# A Nanobody Against a Bacterial SH3b Domain Protein, Mutation by Mutation

The target was an SH3b domain-containing protein from bacteria, and the binder was a nanobody, a single antibody domain that usually grips through three loops called CDR1, CDR2 and CDR3. Every structure and every outcome below was computed by a prediction model; nothing was measured in an assay.

Target: MTYRNAAIFLAAFYLVLPNAGAQAPTPAVPAVLTAASSVYTSIGEKPAILYDGLSTKANKLFIVSRFQPLEVLVRLDKWTKVRDADGAIGWVENNVLSDRRFVRVTANVAEIRGTISSASPLIFEAQRDVLLEVTGAATNGWLPVRHRDGQSGFVRGVQVWGG

Starting binder: QVQLQESGGGLVQAGGSLRLSCTASGRTSGINDMGWFRQAPGKDREFVAAIFSASGRTDNAGSVKGRFTISRDNAKNTVYLQMNSLKPEDTAVYYCAADAWDGSDPSKAAFYWGQGTQVTVSS

This is the structural model for those sequences.
């Protein structure tokens, strides 16, 4: 089994901020290299209300089920503006969010495999909308996950949303 | 894009009053809610008050309830924060905020900040 560190070609041309000739900026993490990585969170153990404003006195839009992943759009001290897997936007209280991270299957059937290879053994299948807990960092487009029934494996990131 | 401009900050003695204003300009048709946050030195930015377009309701943080009142002049795209019975602990930079809610395209939802106006309450 052999791997190579692929030459990292993405580091050569970071955003350069033009200053009045005082200094060339170090290629920083520019808008190009920060081409948006979505930040995700998940609802905790209990269903939560999504509001159209950052207060419980705003209008209630709908309820989001426990563990559902949400994309973070704006994070404030007590409220987070989020987008769900179906594209709906609203505000949730931070106290209903969890450090446990979940993804939602978007493929008709997601294949959870024993290692980070399409050739590795199939451990189980998960149908659309099933939630899988994220158990570690993604590697080469694969995400380590655990089903509520205790089975674990790796899922391709393109088959899920929220991770 | 929305630009927010605060005004009305300054130095005031404890027990006094100030009125902050925030005027929105640019693409303001998408603004749903406006409000105020503040940040004291060494602290996180905290919610102060908001006014919600859909309901007309307002909300205030507990620490300012009864002393601060948010209001809005829709014709001028302006929100106000009337600050009464000011205390030294109200000293902070006050930021206007606008929550844009593009109902036709949720991917364009945005949250805008003003540049801030200093309020200093001396004892």
């Amino acid at each position: 089994m052999t791997y190579r560190n692929a030459a990292i070609f993405l580091a050569a041309f970071y955003l350069v901020l033009p200053n009045a000739g005082a200094q060339a900026p170090t290629p920083a993490v520019p808008a190009v290299l920060t081409a948006a990585s979505s930040v995700y969170t998940s609802i905790g153990e209990k269903p939560a209300i999504l509001y159209d404003g950052l207060s419980t006195k705003a209008n209630k839009l709908f309820i989001v089920s426990r563990f559902q992943p949400l994309e973070v759009l704006v994070r404030l001290d007590k409220w987070t503006k989020v987008r769900d897997a179906d594209g709906a936007i609203g505000w949730v209280e931070n106290n209903v969010l969890s450090d446990r991270r979940f993804v939602r299957v978007t493929a008709n059937v997601a294949e959870i495999r024993g290692t980070i290879s399409s050739a590795s053994p199939l451990i189980f299948e998960a149908q659309r909308d099933v939630l899988l807990e994220v158990t570690g960092a993604a590697t080469n487009g694969w995400l380590p996950v655990r089903h509520r029934d205790g089975q674990s494996g790796f899922v391709r990131g393109v088959q899920v949303w929220g991770g | 894009q929305v630009q927010l401009q605060e005004s009305g900050g300054g130095l005031v003695q404890a027990g006094g009053s100030l009125r902050l204003s925030c005027t929105a300009s640019g693409r303001t048709s998408g603004i749903n809610d406006m409000g105020w946050f503040r940040q004291a030195p060494g602290k996180d930015r905290e919610f102060v008050a908001a006014i919600f377009s859909a309901s007309g309701r307002t909300d205030n943080a507990g620490s300012v309830k009864g002393r601060f009142t948010i209001s809005r002049d829709n014709a001028k795209n302006t929100v106000y924060l009337q600050m009464n019975s000011l205390k030294p602990e109200d000293t902070a930079v006050y930021y206007c905020a606008a929550d844009a809610w593009d109902g036709s395209d949720p991917s364009k939802a945005a949250f805008y900040w003003g540049q801030g106006t200093q309020v200093t309450v001396s004892s």

Residues are numbered sequentially along each chain as shown, not by an antibody scheme. Several numbers occur in both chains, so watch the owner: F52 belongs to the binder, D52 to the target.

## The site

The modelled site mixed greasy and charged surface. Target residues L54, V74, L76 and W91 offered a hydrophobic patch, K57 and K81 carried positive charge, and S55, A58 and N59 lined a nearby loop.

In the starting model, the binder's CDR3 covered much of this surface. F111 packed against L54, V74, L76 and W91, while D99 formed a salt bridge with K81 and a hydrogen bond to W91. W101 lay against D52, L61, I89 and G90, and the backbone of A100 hydrogen-bonded to K81. From CDR2, F52 packed on G53, S55 and A58, and D59 paired with K57 and hydrogen-bonded to S55. Framework residues F37, F47 and W113 added hydrophobic contacts at the edge.

Each trial changed the running best, which was at first the starting binder.

## Trial 1: R57K/D99W

R57, in CDR2, made only slight contact with the target's K57. D99, in CDR3, held the salt bridge with K81 and also touched W91. The mutations made R57 a lysine and D99 a tryptophan.

For R57K/D99W, the model expected binding to fall, and by a large margin. It could not place the variant confidently, so no new contacts can be read. Tryptophan has no negative charge to offer K81, which may have contributed, but this trial alone cannot divide the blame. The starting binder remained the running best.

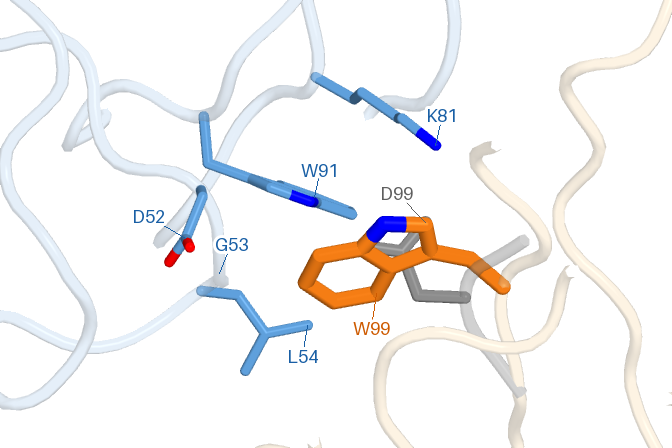
The D99W mutation, with the old side chain gray, the new one orange and target residues D52, G53, L54, K81 and W91 blue, the variant being laid onto the earlier pose. Only one of the repeated predictions is pictured each time, with dashes for its possible hydrogen bonds; only those that persist from model to model count as bonds in the text.

## Trial 2: F111L

F111 sat in CDR3 against the target's hydrophobic patch, touching L54, V74, L76 and W91. The mutation kept the side chain hydrophobic but replaced its aromatic ring with leucine's smaller, branched chain.

Grafting F111L onto the running best was predicted to loosen its grip on the target severely. No trustworthy arrangement emerged for L111. A likely reason is that leucine filled the patch less well than the ring had. The running best was unchanged.

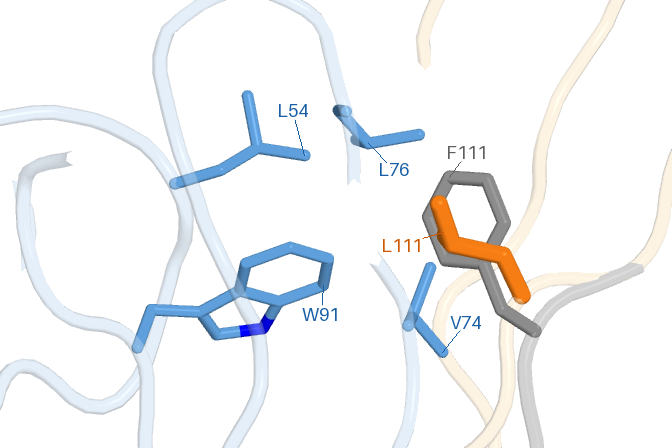
The F111L mutation beside target residues L54, V74, L76 and W91, with the variant laid onto the earlier pose.

## Trial 3: N32I/W101R

N32, in CDR1, just reached the target's D52. W101, in CDR3, packed on D52, L61, I89 and G90. The mutations put isoleucine at 32 and arginine at 101.

For the N32I/W101R variant, predicted binding to the target probably improved. Yet neither new side chain held a steady contact, the pose shifted, and A109 lost its packing on I89. The listed contacts therefore do not explain the gain, nor does the pair show which mutation mattered. Both were carried forward in the new running best.

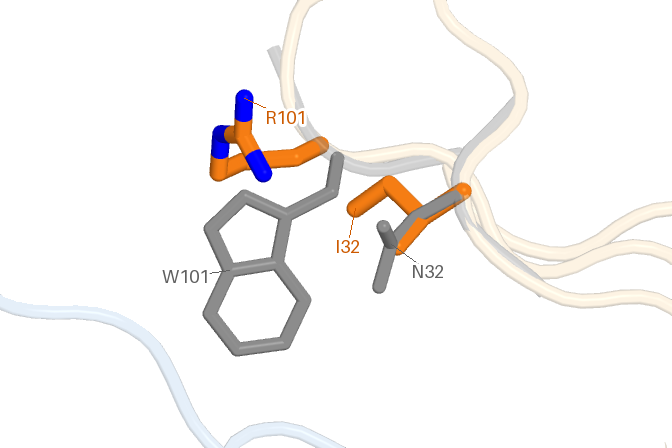
The N32I and W101R mutations, with the old binder laid onto the new pose; no target residue is close enough to be drawn.

## Trial 4: R101W

R101 had no steady partner on the target. This mutation restored the tryptophan at 101 while leaving I32 in place.

The R101W variant was scored against the running best, and its predicted binding was judged far worse. W101 now only grazed K81 rather than recovering its former packing, although A109 gained a contact with L73 as the pose moved. With I32 present, then, arginine was strongly favored over tryptophan at 101, though the contacts do not say why. R101 stayed.

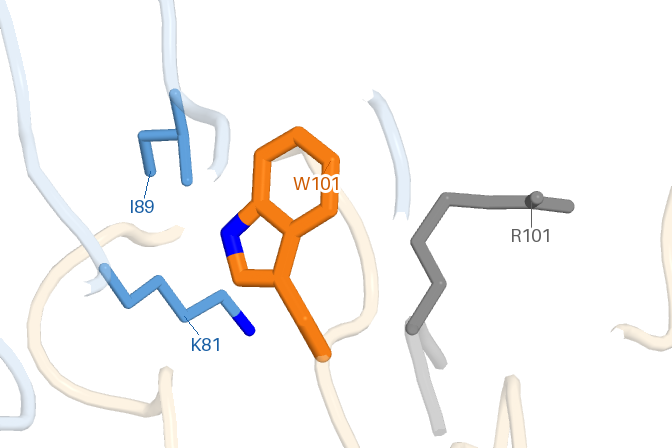
The R101W mutation near target residues K81 and I89.

## Trial 5: A54G

A54, in CDR2, lay lightly against the target's D52 and N59. The mutation removed its only side-chain carbon, leaving glycine.

Once the A54G variant was considered, binding was predicted to increase relative to the running best. The backbone of G54 hydrogen-bonded to N59. Nearby, F52 packed on L54, while S55 packed on A58 and its side chain hydrogen-bonded to the backbone of K57. Glycine's small size may have let the loop settle closer. A54G joined the running best.

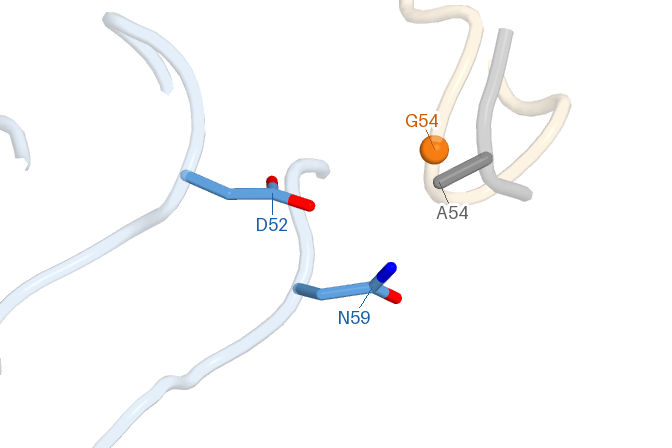
The A54G mutation near target residues D52 and N59.

## Trial 6: D59Q/S107Q

D59, in CDR2, hydrogen-bonded to S55 and packed on S55 and K57. S107, in CDR3, used its backbone to hydrogen-bond to R83. Both became glutamine, which is polar but uncharged.

For D59Q/S107Q, the model expected binding to fall steeply. Neither glutamine could be positioned with confidence. Losing a negative charge beside K57 may have hurt, but the S107 change came along with it, so the effect cannot be assigned. The running best stood.

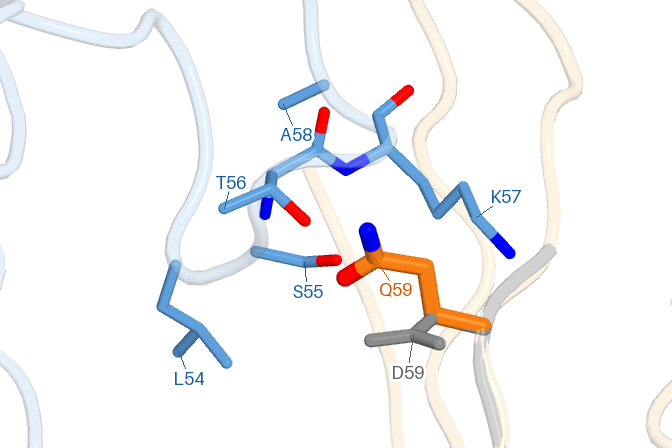
The D59Q mutation near target residues L54, S55, T56, K57 and A58, with the variant laid onto the earlier pose.

## Trial 7: R101W

R101 still had no steady contact with the target. The same replacement as in trial 4 was now made with G54 present in the neighboring CDR2 loop.

Grafting R101W onto the running best was again predicted to loosen its grip on the target greatly. This time the model gave no dependable pose, so the contacts offer no explanation. The preference for arginine over tryptophan nevertheless held in both backgrounds. R101 was kept.

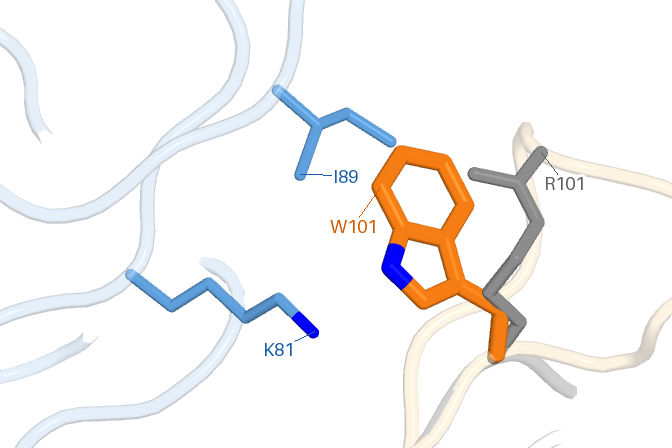
The R101W mutation near target residues K81 and I89, with the variant laid onto the earlier pose.

## Trial 8: S55N

S55, in CDR2, packed on the target's A58 and hydrogen-bonded through its side chain to the backbone of K57. The mutation replaced its short hydroxyl side chain with asparagine's longer amide.

For the S55N variant, binding to the target was predicted to improve, probably through its longer reach. N55 kept the hydrogen bond to the K57 backbone and added both a hydrogen bond and packing to N59. The shifted pose had costs: F52 lost its contact with L54, and R57 lost a hydrogen bond to the backbone of K57. S55N entered the running best.

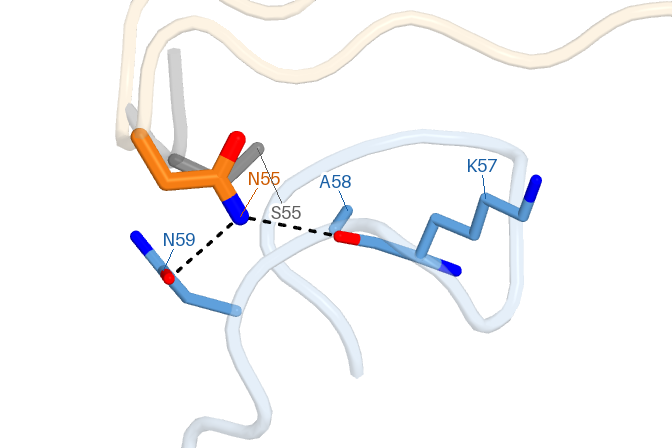
The S55N mutation near target residues K57, A58 and N59, with the old binder laid onto the new pose.

## Trial 9: A109L

A109, in CDR3, came near F13, L73 and V74 without packing firmly on them. Leucine would present a larger hydrophobic side chain to the same neighborhood.

The A109L variant was scored against the running best, and its predicted binding was judged far worse. The model could not settle on a pose. One possible reason is that the extra bulk did not fit, even though the surroundings were hydrophobic. A109 remained.

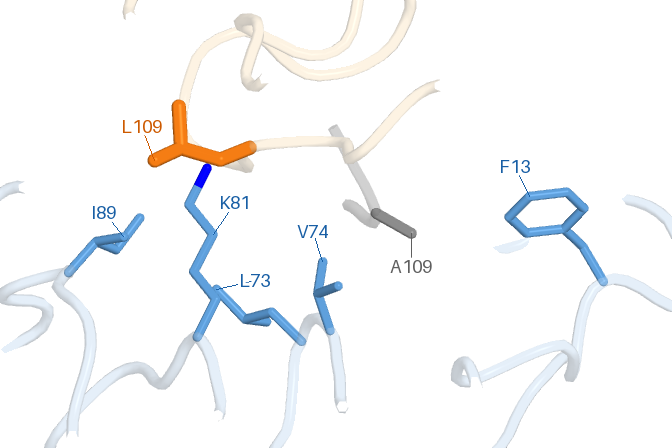
The A109L mutation near target residues F13, L73, V74, K81 and I89, with the variant laid onto the earlier pose.

## Trial 10: F111V

F111 still packed on L54, V74, L76 and W91. Valine is hydrophobic too, but smaller than either phenylalanine or leucine.

Once the F111V variant was considered, binding was predicted to decrease sharply relative to the running best. No reliable contacts could be assigned to V111. As with leucine, the likely loss was the size and aromatic surface that filled the patch. F111 was retained.

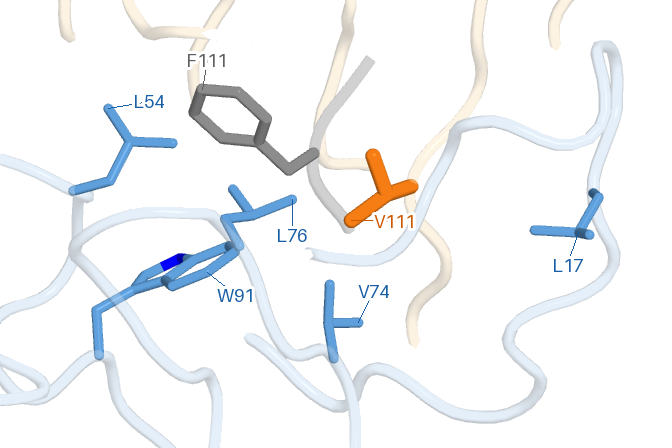
The F111V mutation near target residues L17, L54, V74, L76 and W91.

## Trial 11: D59I/D102S

D59 hydrogen-bonded to S55, packed on S55 and K57, and formed a salt bridge with K57. D102, in CDR3, had no steady target contact. The mutations introduced isoleucine at 59 and serine at 102.

For D59I/D102S, the model expected binding to fall by a wide margin, and its placement of the variant was not dependable. Isoleucine cannot form the salt bridge with K57, a plausible source of harm, but the paired change at 102 leaves that unproven. Neither mutation was adopted.

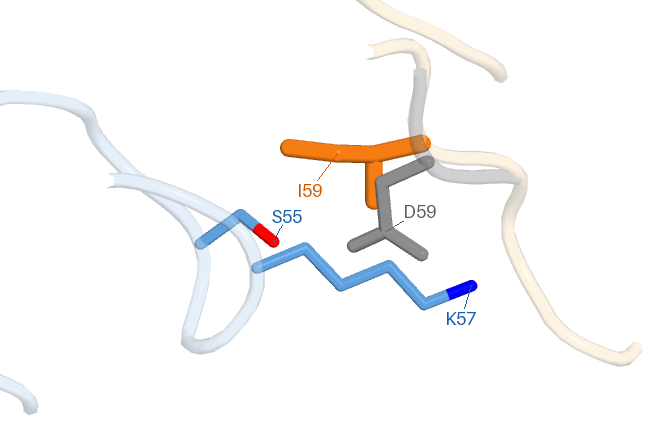
The D59I mutation near target residues S55 and K57, with the variant laid onto the earlier pose.

## Trial 12: F52M/D59V

F52 packed on G53, S55 and A58, while D59 held its polar contacts with S55 and K57. Methionine at 52 would be hydrophobic but not aromatic; valine at 59 would be hydrophobic and uncharged.

Grafting F52M/D59V onto the running best was predicted to loosen its grip on the target drastically. The resulting interface could not be resolved. Valine's lack of charge may have mattered, but the two changes cannot be separated here. Both original residues stayed.

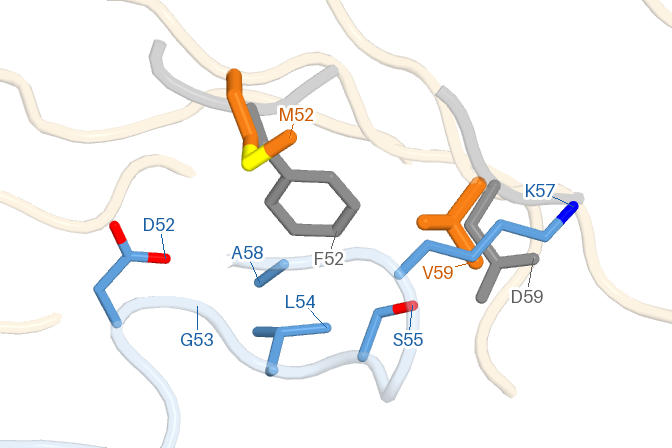
The F52M and D59V mutations near target residues D52, G53, L54, S55, K57 and A58, with the variant laid onto the earlier pose.

## Trial 13: D99V

D99 formed its salt bridge with K81, hydrogen-bonded to W91 and packed on W91. Valine replaced it, with no other change.

For the D99V variant, binding to the target was predicted to deteriorate severely. Although the pose was too uncertain to show new contacts, this single mutation isolated the position. Valine can neither pair with K81's charge nor hydrogen-bond through its side chain, the probable reason for the loss. D99 was preserved.

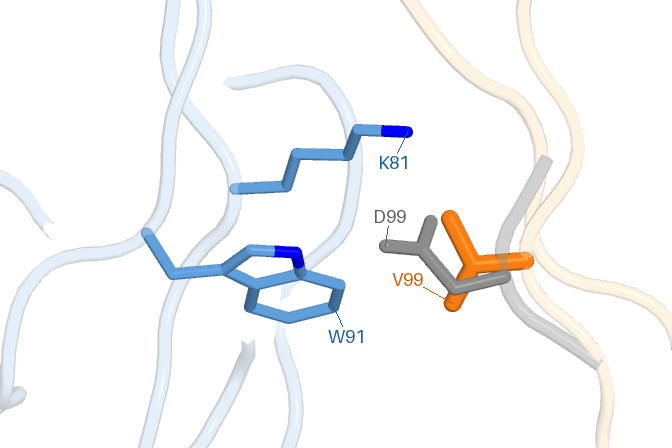
The D99V mutation near target residues K81 and W91, with the variant laid onto the earlier pose.

## Trial 14: F52N

F52 again supplied packing against G53, S55 and A58. Asparagine exchanged that aromatic side chain for a smaller, polar one.

The F52N variant was scored against the running best, and its predicted binding was judged worse, though not drastically so. N52 hydrogen-bonded to the target's D52 and kept packing on A58. The shifted pose brought F37 onto L76, R57 onto K57 and the backbone of F47 into a hydrogen bond with D77, but G54 lost its backbone hydrogen bond to N59. The new contacts apparently did not repay the lost hydrophobic packing. F52 remained.

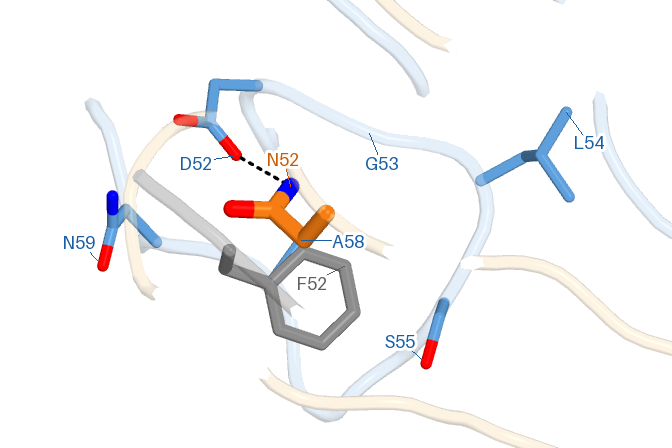
The F52N mutation near target residues D52, G53, L54, S55, A58 and N59.

## Trial 15: D59T

D59 was changed alone, from its salt bridge with K57 and hydrogen bond to S55, to threonine. Threonine can still hydrogen-bond but carries no charge.

Once the D59T variant was considered, binding was predicted to decrease greatly relative to the running best. T59 had no confidently modelled contacts. The result suggests that polarity alone was not enough beside K57 and that the negative charge mattered. D59 was kept.

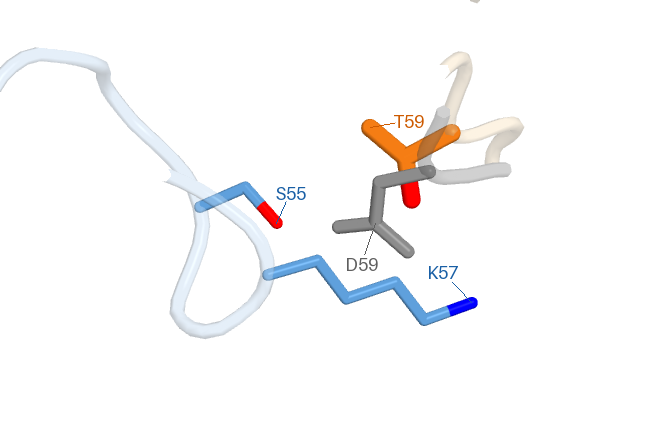
The D59T mutation near target residues S55 and K57.

## Trial 16: F111L

F111 retained its packing on L54, V74, L76 and W91. Leucine was tried here again, now with I32, G54, N55 and R101 in the binder.

For F111L, the model expected binding to fall heavily, as it had in the starting binder, and it offered no secure pose. The changed background did not rescue leucine, consistent with a need for the larger aromatic side chain. F111 stayed in the running best.

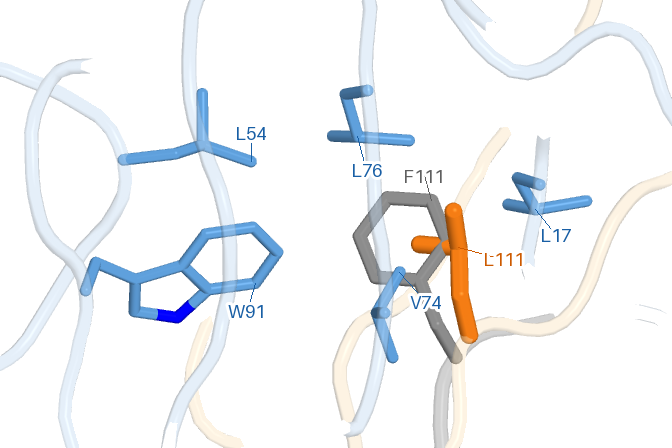
The F111L mutation near target residues L17, L54, V74, L76 and W91, with the variant laid onto the earlier pose.

## Trial 17: N55P

N55 hydrogen-bonded to the backbone of K57 and to N59, and packed on N59. Proline took its place, removing the side-chain amide.

Grafting N55P onto the running best was predicted to loosen its grip on the target markedly. P55 made no steady contact, and G54 lost its backbone hydrogen bond to N59. F37 gained packing on L76 and the backbone of F47 a hydrogen bond to D77, evidently without compensating. Proline's side chain cannot make the hydrogen bonds asparagine made, a likely part of the loss. N55 was retained.

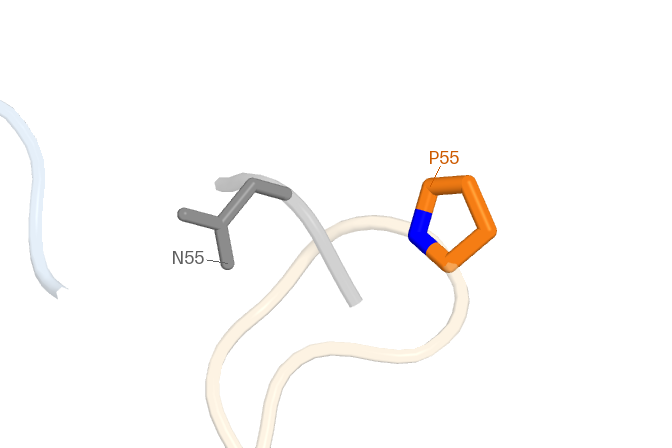
The N55P mutation, with the old binder laid onto the new pose; no target residue is close enough to be drawn.

## The best design

The overall best was the running best from trial 8, carrying N32I, W101R, A54G and S55N. It was predicted to bind far better than the starting binder, with a confidently modelled interface.

Final binder: QVQLQESGGGLVQAGGSLRLSCTASGRTSGIIDMGWFRQAPGKDREFVAAIFSGNGRTDNAGSVKGRFTISRDNAKNTVYLQMNSLKPEDTAVYYCAADARDGSDPSKAAFYWGQGTQVTVSS

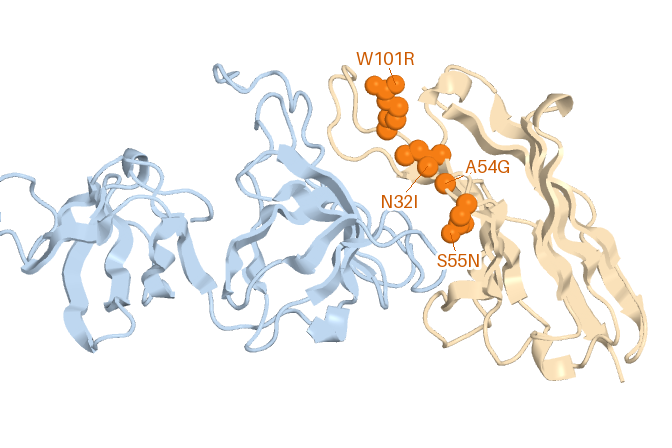
The whole final complex, with the target pale blue, the binder pale orange and the side chains that differ from the start shown as orange spheres.

## What this target wants from a binder

The predictions favor a large aromatic side chain at binder position 111, facing the target's L54, V74, L76 and W91. Leucine failed there in two backgrounds and valine in one, so being hydrophobic was not sufficient.

They also favor negative charge in two places. D99 faces K81 and W91, and the valine trial isolated its importance. D59 faces K57 and S55; threonine isolated that position, while the glutamine, isoleucine and valine results agree but came with other mutations.

In CDR2, the predictions favor phenylalanine at 52, glycine at 54 and asparagine at 55, a group that engages the target's loop from G53 to N59. Asparagine at 52 was a milder setback than most, and methionine there was never tested alone. At 55, a side chain that can hydrogen-bond to N59 and the K57 backbone looks better than serine, and much better than proline.

At 101, arginine was preferred to tryptophan whenever I32 was present, for reasons the contacts do not reveal; the separate value of I32 remains unknown. At 109, small alanine is favored over leucine. The backbone of A100 also hydrogen-bonds to K81, and F37 and F47 pack on L54, but these positions were never varied. Nor was D44, whose negative charge sits close to the target's D77 and might be worth testing.

The changes to avoid, on these predictions, are trimming the aromatic at 111, removing the acids at 99 or 59, and adding bulk at 109.